The target is a NIPSNAP domain-containing protein from unclassified Candidatus Bathyarchaeota.

Target sequence: MIYLVIIEKLTPQGRKDFKKVLEWQKRFDEWLMSHGATWKSVRHFVAEVGEPAYETWLEYPNYTAIDEDEERSKKFAQDPEFLELISPMGEWFQRVNSRIVKEI

Starting nanobody (both chains are numbered sequentially): QVQLQESGGGLVQPGGSLRLSCAASGSNFRILASGWYRQVPGKERELVATISDDGDTNFADSARGRFTISRGNAKNTVYLQMNNLKPEDTAVYYCWSLFYNGFPNLTWGQGTQVTVSS

Computed backbone of the complex, before any changes:
Amino acid sequence: MIYLVIIEKLTPQGRKDFKKVLEWQKRFDEWLMSHGATWKSVRHFVAEVGEPAYETWLEYPNYTAIDEDEERSKKFAQDPEFLELISPMGEWFQRVNSRIVKEI
Amino acid sequence: QVQLQESGGGLVQPGGSLRLSCAASGSNFRILASGWYRQVPGKERELVATISDDGDTNFADSARGRFTISRGNAKNTVYLQMNNLKPEDTAVYYCWSLFYNGFPNLTWGQGTQVTVSS
Repeated sequence: MIYLVIIEKLTPQGRKDFKKVLEWQKRFDEWLMSHGATWKSVRHFVAEVGEPAYETWLEYPNYTAIDEDEERSKKFAQDPEFLELISPMGEWFQRVNSRIVKEI
Repeated sequence: QVQLQESGGGLVQPGGSLRLSCAASGSNFRILASGWYRQVPGKERELVATISDDGDTNFADSARGRFTISRGNAKNTVYLQMNNLKPEDTAVYYCWSLFYNGFPNLTWGQGTQVTVSS
């Protein structure tokens, strides 16, 4: 299994709206699953100690599945429903880093 | 970190024109689409225009025929040309970029004020 790990930081507004962020995240994950997401699972974590972090872990069977997910995301860019759904992300999150890891 | 910087807002008379610019800077990223939201205080934001990475455009009904959206040479700059401006176009205009770094992600700029005097 291959894991794509996305590390983000909540903005002050995202911290203020955290209950809304959680509700939105559930809807966003469900939308992606219903629109052909190729990951096997998605999990979200917040840092309990240390620097604030919001992590998303996406489990993929292989690199081909990651490439397919990227291609499907290009189609979402033309979907007004998707663009409305994702819009709060710009208010709530700051991008920090991402990496791909393999379980050894 | 992707950062967006809007410019080109200001005060204009009805019937006038403005050109908004949005420059993207930051780490390596692949932009899937860019566009503009606008927001009047106390109201929900409105999607105004989109441009995909392959150049397809879309517009809100209120903007169709009056606004155009385009990319600069390096595709890190997006322009919104607004013609025949009306008082109801008064809003803060936010540039946005949609990018993929393993998960769809969207970021906004800080906003630029457009005011159409009546």

All structures and binding changes described here are computed predictions, not laboratory measurements.

## Candidate 1: F103->I

F103->I, in the binder's CDR3, leaves predicted affinity about the same. The phenylalanine lies in a hydrophobic patch formed by target I6, F28, L32 and L58. Isoleucine keeps I6 and L58 but no longer reaches the helical residues F28 and L32, while binder Q1 gains a hydrogen bond to the backbone of target V96. A smaller nonpolar side chain seems adequate here. The starting design remains the template, the best design so far, on which each candidate is built.

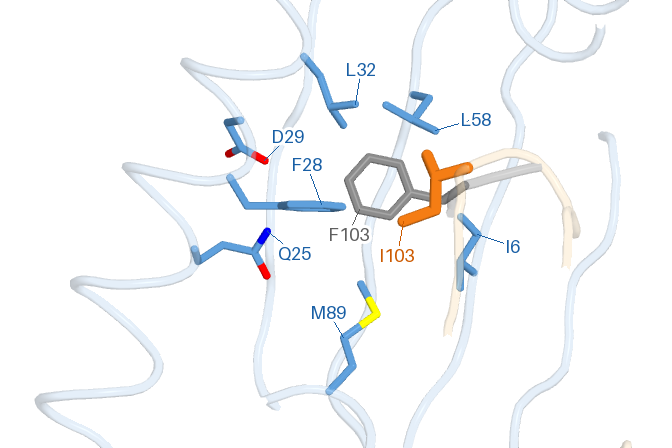
F103->I near target I6, F28, L32 and L58, with the old side chain in gray, the new one in orange and target residues in blue. Here and below, any dashes link polar atoms that lie close in one sampled model; the text follows the consensus of the predictions, so the two can differ.

## Candidate 2: W96->F

Predicted binding is essentially unchanged by W96->F. At the base of CDR3, either ring rests against target L83, and binder L106 picks up a contact with target S87. The smaller ring apparently covers the leucine well enough. The template keeps W96.

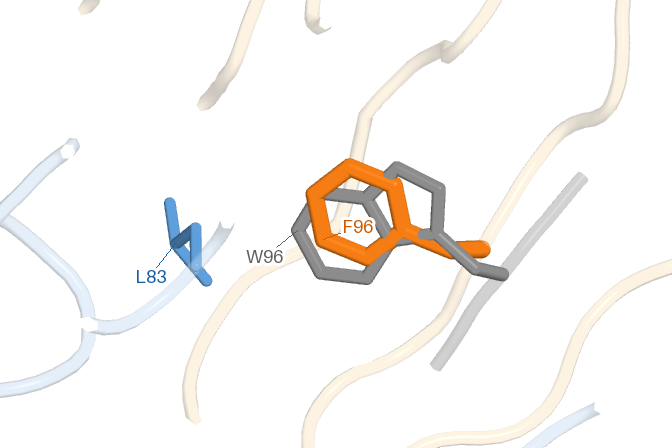
W96->F beside target L83.

## Candidate 3: R30->F + N58->G + Y100->R

R30->F + N58->G + Y100->R is predicted to impair binding severely. In the template, R30 of CDR1 forms a salt bridge with target E70, N58 of CDR2 grazes target P80, and Y100 of CDR3 lies along target D69, E70 and S73. The new complex is too uncertain for its contacts to be read. Disturbing two partners of the same helix may be costly, but no single change can be blamed. None is kept.

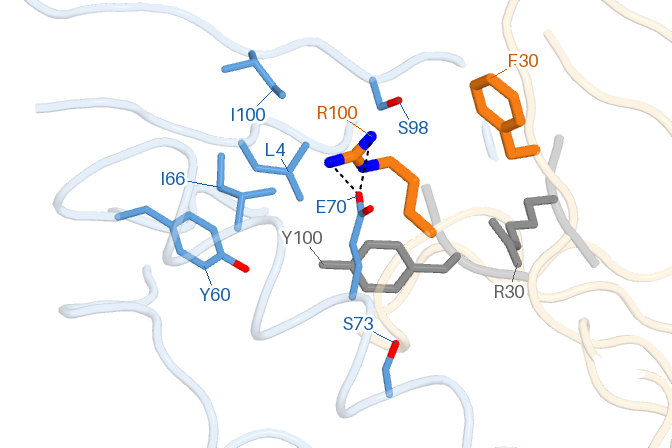
Y100->R and R30->F, with target residues including I66, E70 and S73.

## Candidate 4: N101->S

With N101->S in CDR3, predicted affinity is lower. The asparagine sits against R95 on a target strand, whereas the serine variant has no reliable modelled placement. Serine may be too short to maintain that contact, though this is only an inference. The template is unchanged.

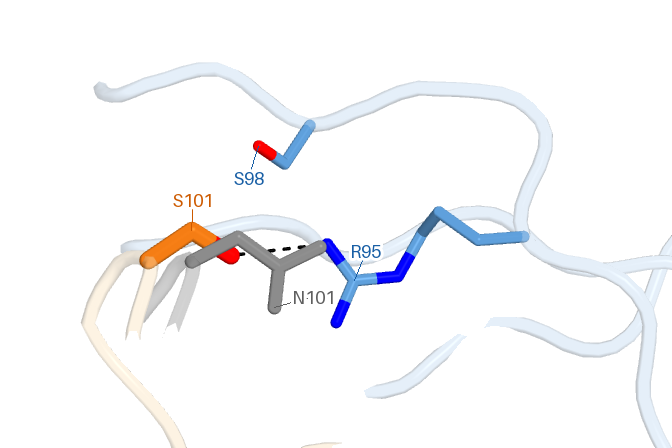
N101->S near target R95 and S98.

## Candidate 5: D56->E

D56->E makes no appreciable difference to predicted affinity. This CDR2 residue only brushes Q78, in a target loop, and lengthening it while keeping its charge does not deepen the contact. Binder L32 gains a contact with target K74, to no evident benefit. D56 stays.

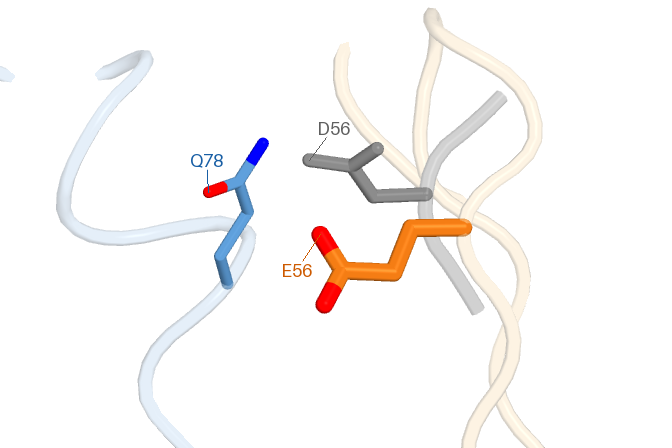
D56->E next to target Q78.

## Candidate 6: D54->L

For D54->L, also in CDR2, predicted affinity is much lower. The aspartate makes only slight contact with target Q78, and the leucine variant cannot be placed on the target with confidence. The contacts do not explain so large a loss. Aspartate often stabilizes tight turns, so the shape of the loop may be involved. The change is dropped.

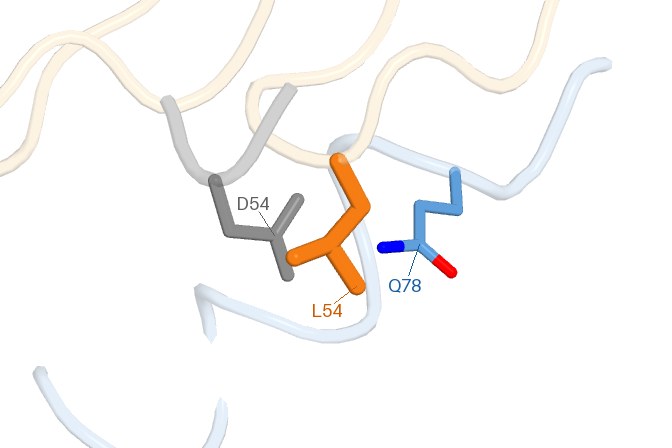
D54->L near target Q78.

## Candidate 7: Y100->W

Y100->W is predicted to improve binding. Tryptophan retains the tyrosine's contacts with target D69, E70 and S73 and extends to F76. Elsewhere, binder N105 comes to rest against target R95. The broader ring plausibly fits this helical surface better than tyrosine does, although the gain cannot be pinned on one contact. This candidate becomes the template.

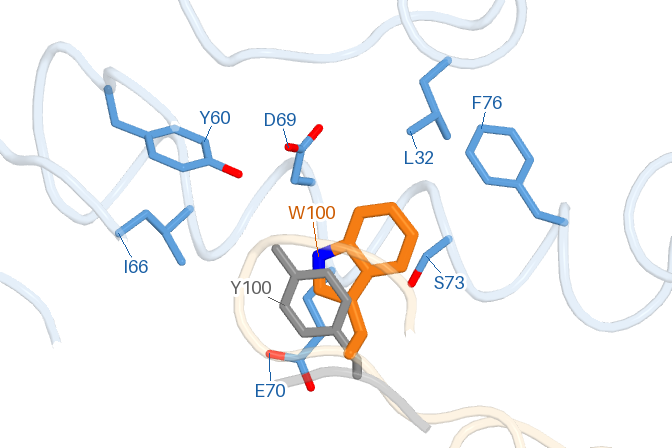
Y100->W among target residues including D69, E70, S73 and F76.

## Candidate 8: W100->K

After W100->K, predicted affinity is about level with the template's. Lysine keeps only the contact with target E70, and the binder shifts on the target. Binder A33 leaves target A77 and binder R45 loses its hydrogen bond to S87. Meanwhile binder L32 meets target K74, binder Q39 hydrogen-bonds to E91, and binder E44 approaches the similarly charged E84.

A positive side chain is reasonable beside this acidic stretch, and the rearrangement may offset the lost packing. An aromatic ring is evidently not the only option at position 100, but the template keeps W100.

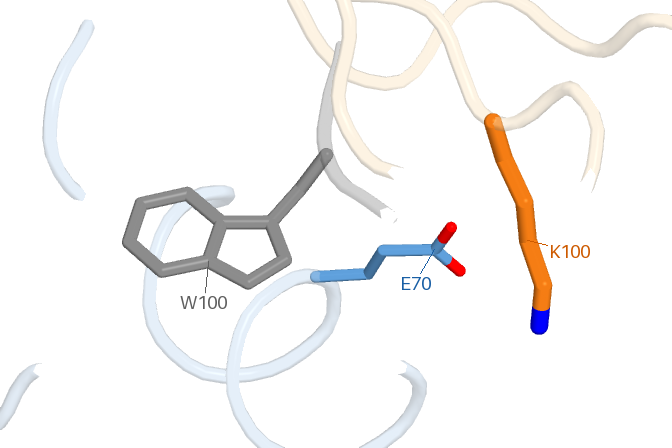
W100->K beside target E70, with the old binder superimposed on the new pose.

## Candidate 9: N101->D

N101->D gives a higher predicted affinity. In the current template, the asparagine hydrogen-bonds to target S98. Aspartate lies against target R95, forms a salt bridge with it, and bonds to S98 through the backbone. The gain comes despite lost contacts between binder L98 and target F82, W100 and F76, and P104 and F28, while binder L106 adds one with S87.

Aspartate is nearly the same size as asparagine, so the charge pairing is the likely cause. That also fits the result for serine, which is both shorter and uncharged. D101 joins W100 in the template.

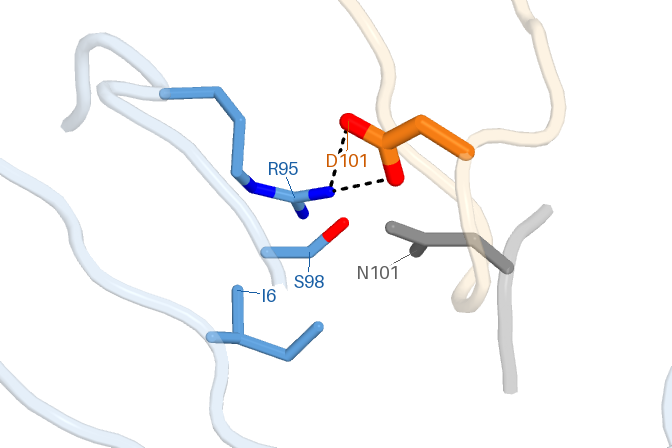
N101->D with target I6, R95 and S98.

## Candidate 10: R30->K

R30->K has little effect on predicted binding. The arginine's salt bridge to target E70 disappears, and the lysine ends up near the positive charge of target K74. Binder L106 also loses touch with target S87. These differences look unfavorable, so the unchanged prediction suggests that the salt bridge contributes little. R30 is retained.

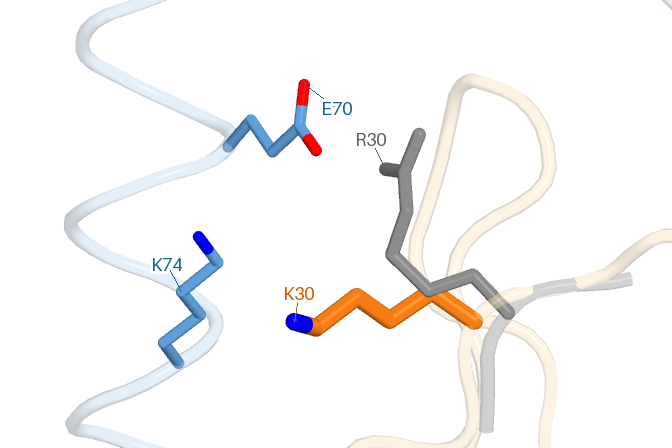
R30->K near target E70 and K74.

## Candidate 11: F99->Y

Predicted affinity holds steady with F99->Y in CDR3. The phenylalanine has no consistent partner on the target, and tyrosine only just reaches R95. Binder L98 regains target F82 and binder N105 meets M89, but the added hydroxyl finds no clear role. The template keeps F99.

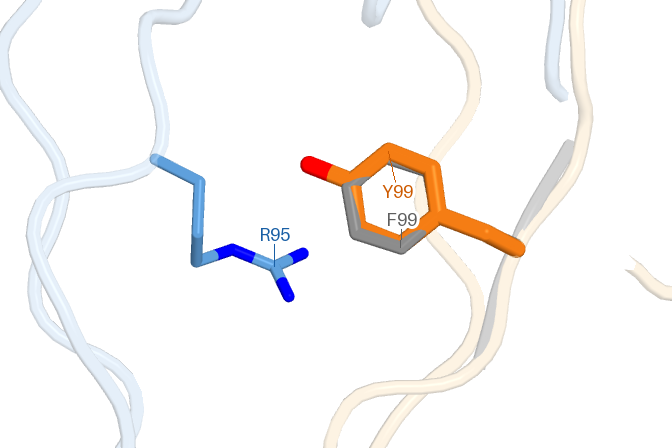
F99->Y near target R95.

## Candidate 12: N105->G

N105->G is neutral for predicted binding. The CDR3 asparagine rests on target R95, whereas glycine has only marginal contact with I86, M89 and R95. Its neighbors may compensate: binder F99 now lies against R95, and binder L98 against F82 and I86. The side chain appears dispensable, but with no gain the template stays as it is.

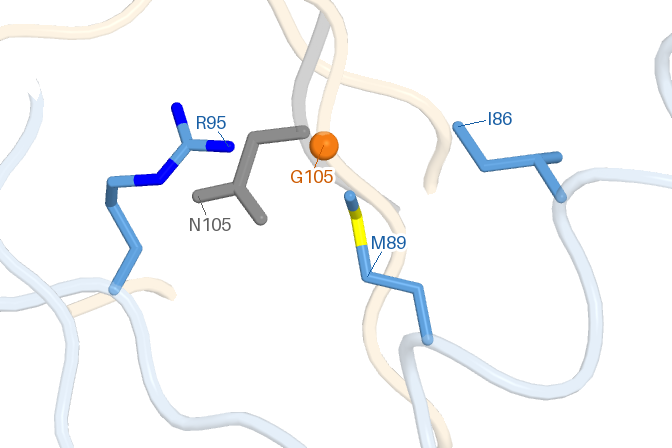
N105->G with target I86, M89 and R95.

## Candidate 13: N58->K

With N58->K, predicted affinity is much the same. The asparagine makes no lasting contact with the target, while the longer lysine hydrogen-bonds to the backbone of Q78. Such a bond at the rim of an interface competes with water and restrains a flexible side chain, which may explain why it adds so little. The change is not carried forward.

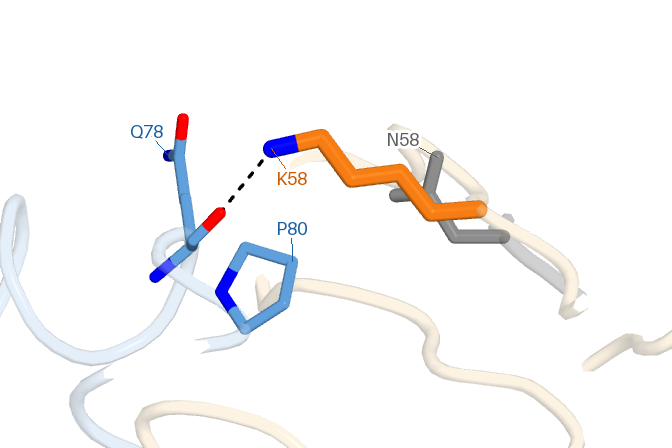
N58->K near target Q78 and P80.

## Candidate 14: L98->V + N105->G + L106->F

L98->V + N105->G + L106->F, all in CDR3, is predicted to improve binding greatly. Position 98 moves from target A77 to F82. Glycine again gives up close contact with target R95, and phenylalanine covers target I86 and S87, as leucine did. Binder T50 now touches and hydrogen-bonds to target Q78, and binder L32 meets K74. Framework residues Y37 and R45 lose their hydrogen bonds to the target's L83 backbone and S87, respectively.

A compact side chain at 98 and a broad ring at 106 may seat the loop better against the target's hydrophobic helical face. N105->G was neutral alone, which points to the other changes or to the combination, but their shares cannot be separated. All three enter the template.

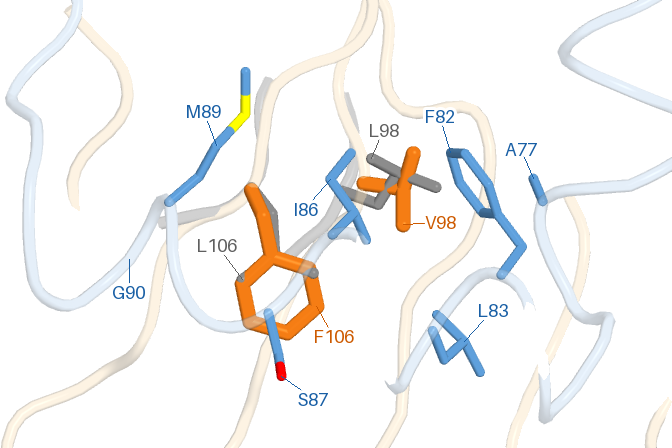
L106->F and L98->V, with target residues including A77, F82, I86 and S87.

## Candidate 15: A33->K + V98->T + F106->V

Predicted affinity is far lower for A33->K + V98->T + F106->V. In CDR1, position 33 trades target A77 for L83. Threonine at 98 meets target I86 instead of F82, and valine at 106 contacts I86, M89 and G90 but not S87. Binder L32 slides from target S73 and K74 to A77, and binder L47 leaves L83. New hydrogen bonds, from binder R30 to target S73 and from D101 to S98, do not make up the loss.

Bringing a charge and a hydroxyl to a nonpolar surface while removing a ring could each do harm, and this candidate cannot distinguish among them. The template is retained.

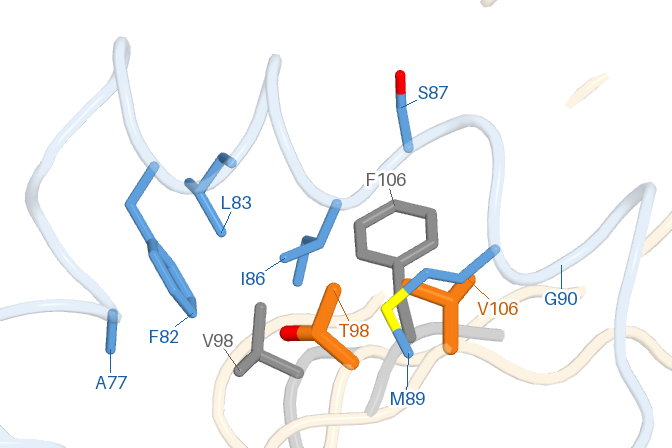
F106->V and V98->T, with target residues including F82, I86, M89 and G90.

## Candidate 16: I51->V + S52->T + V98->W

I51->V + S52->T + V98->W is predicted to impair binding sharply. In CDR2, position 51 loses its faint contact with target Q78, and position 52 goes from resting on Q78 to skimming it and A77. Tryptophan at 98 touches target F82 and I86 and hydrogen-bonds to the S73 backbone. Binder Y37 regains target L83 and S87, but binder T50 abandons Q78 for L83, and binder A33 loses A77.

The bulky ring may push CDR1 and CDR2 out of place, although the CDR2 changes could also be responsible. None is adopted.

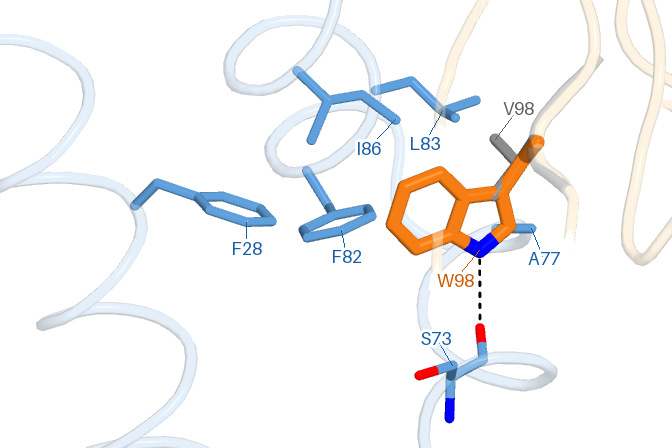
V98->W among target residues including S73, F82 and I86.

## What this target wants

The best design is candidate 14, which carries L98->V + Y100->W + N101->D + N105->G + L106->F. Its predicted affinity is far higher than the starting design's, and its interface is modelled with confidence.

Final sequence: QVQLQESGGGLVQPGGSLRLSCAASGSNFRILASGWYRQVPGKERELVATISDDGDTNFADSARGRFTISRGNAKNTVYLQMNNLKPEDTAVYYCWSVFWDGFPGFTWGQGTQVTVSS

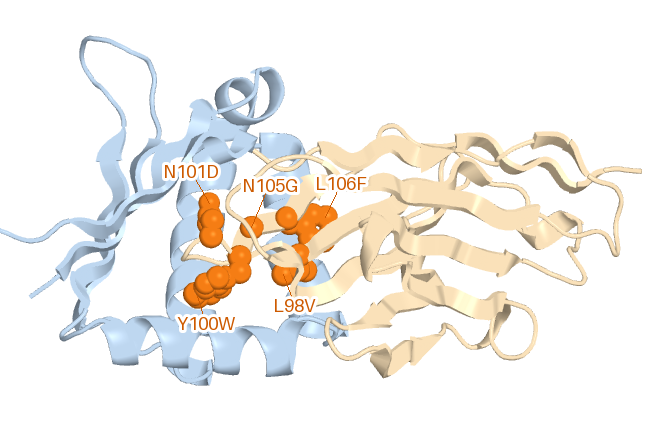
The final complex, with the target in pale blue, the binder in pale orange and side chains that differ from the start as orange spheres.

The predictions favor an interface carried mainly by CDR3. Binder position 101 does best with aspartate, paired with target R95, while the backbone of binder F103 and P104 also bonds to that arginine. At 100, tryptophan outperforms tyrosine along target D69, E70 and S73, though lysine does about as well in a shifted pose. Position 103 suits a hydrophobic side chain, phenylalanine or isoleucine, against target I6 and L58.

On the target's helical face, the favored combination is a compact nonpolar V98 against F82 and an aromatic F106 over I86 and S87, with glycine at 105. An aromatic residue at binder 96 covers target L83, as does L47. Binder L32 and A33 lie along target S73, K74 and A77, and T50, S52 and D56 hold Q78.

The predictions argue against serine at binder 101 and leucine at 54. Lysine at 33, threonine or tryptophan at 98, and valine at 106 also call for caution, though each was tried only alongside other changes. Single substitutions at 30, 56, 58 and 99 make little difference, and an extra hydrogen bond does not by itself raise predicted affinity.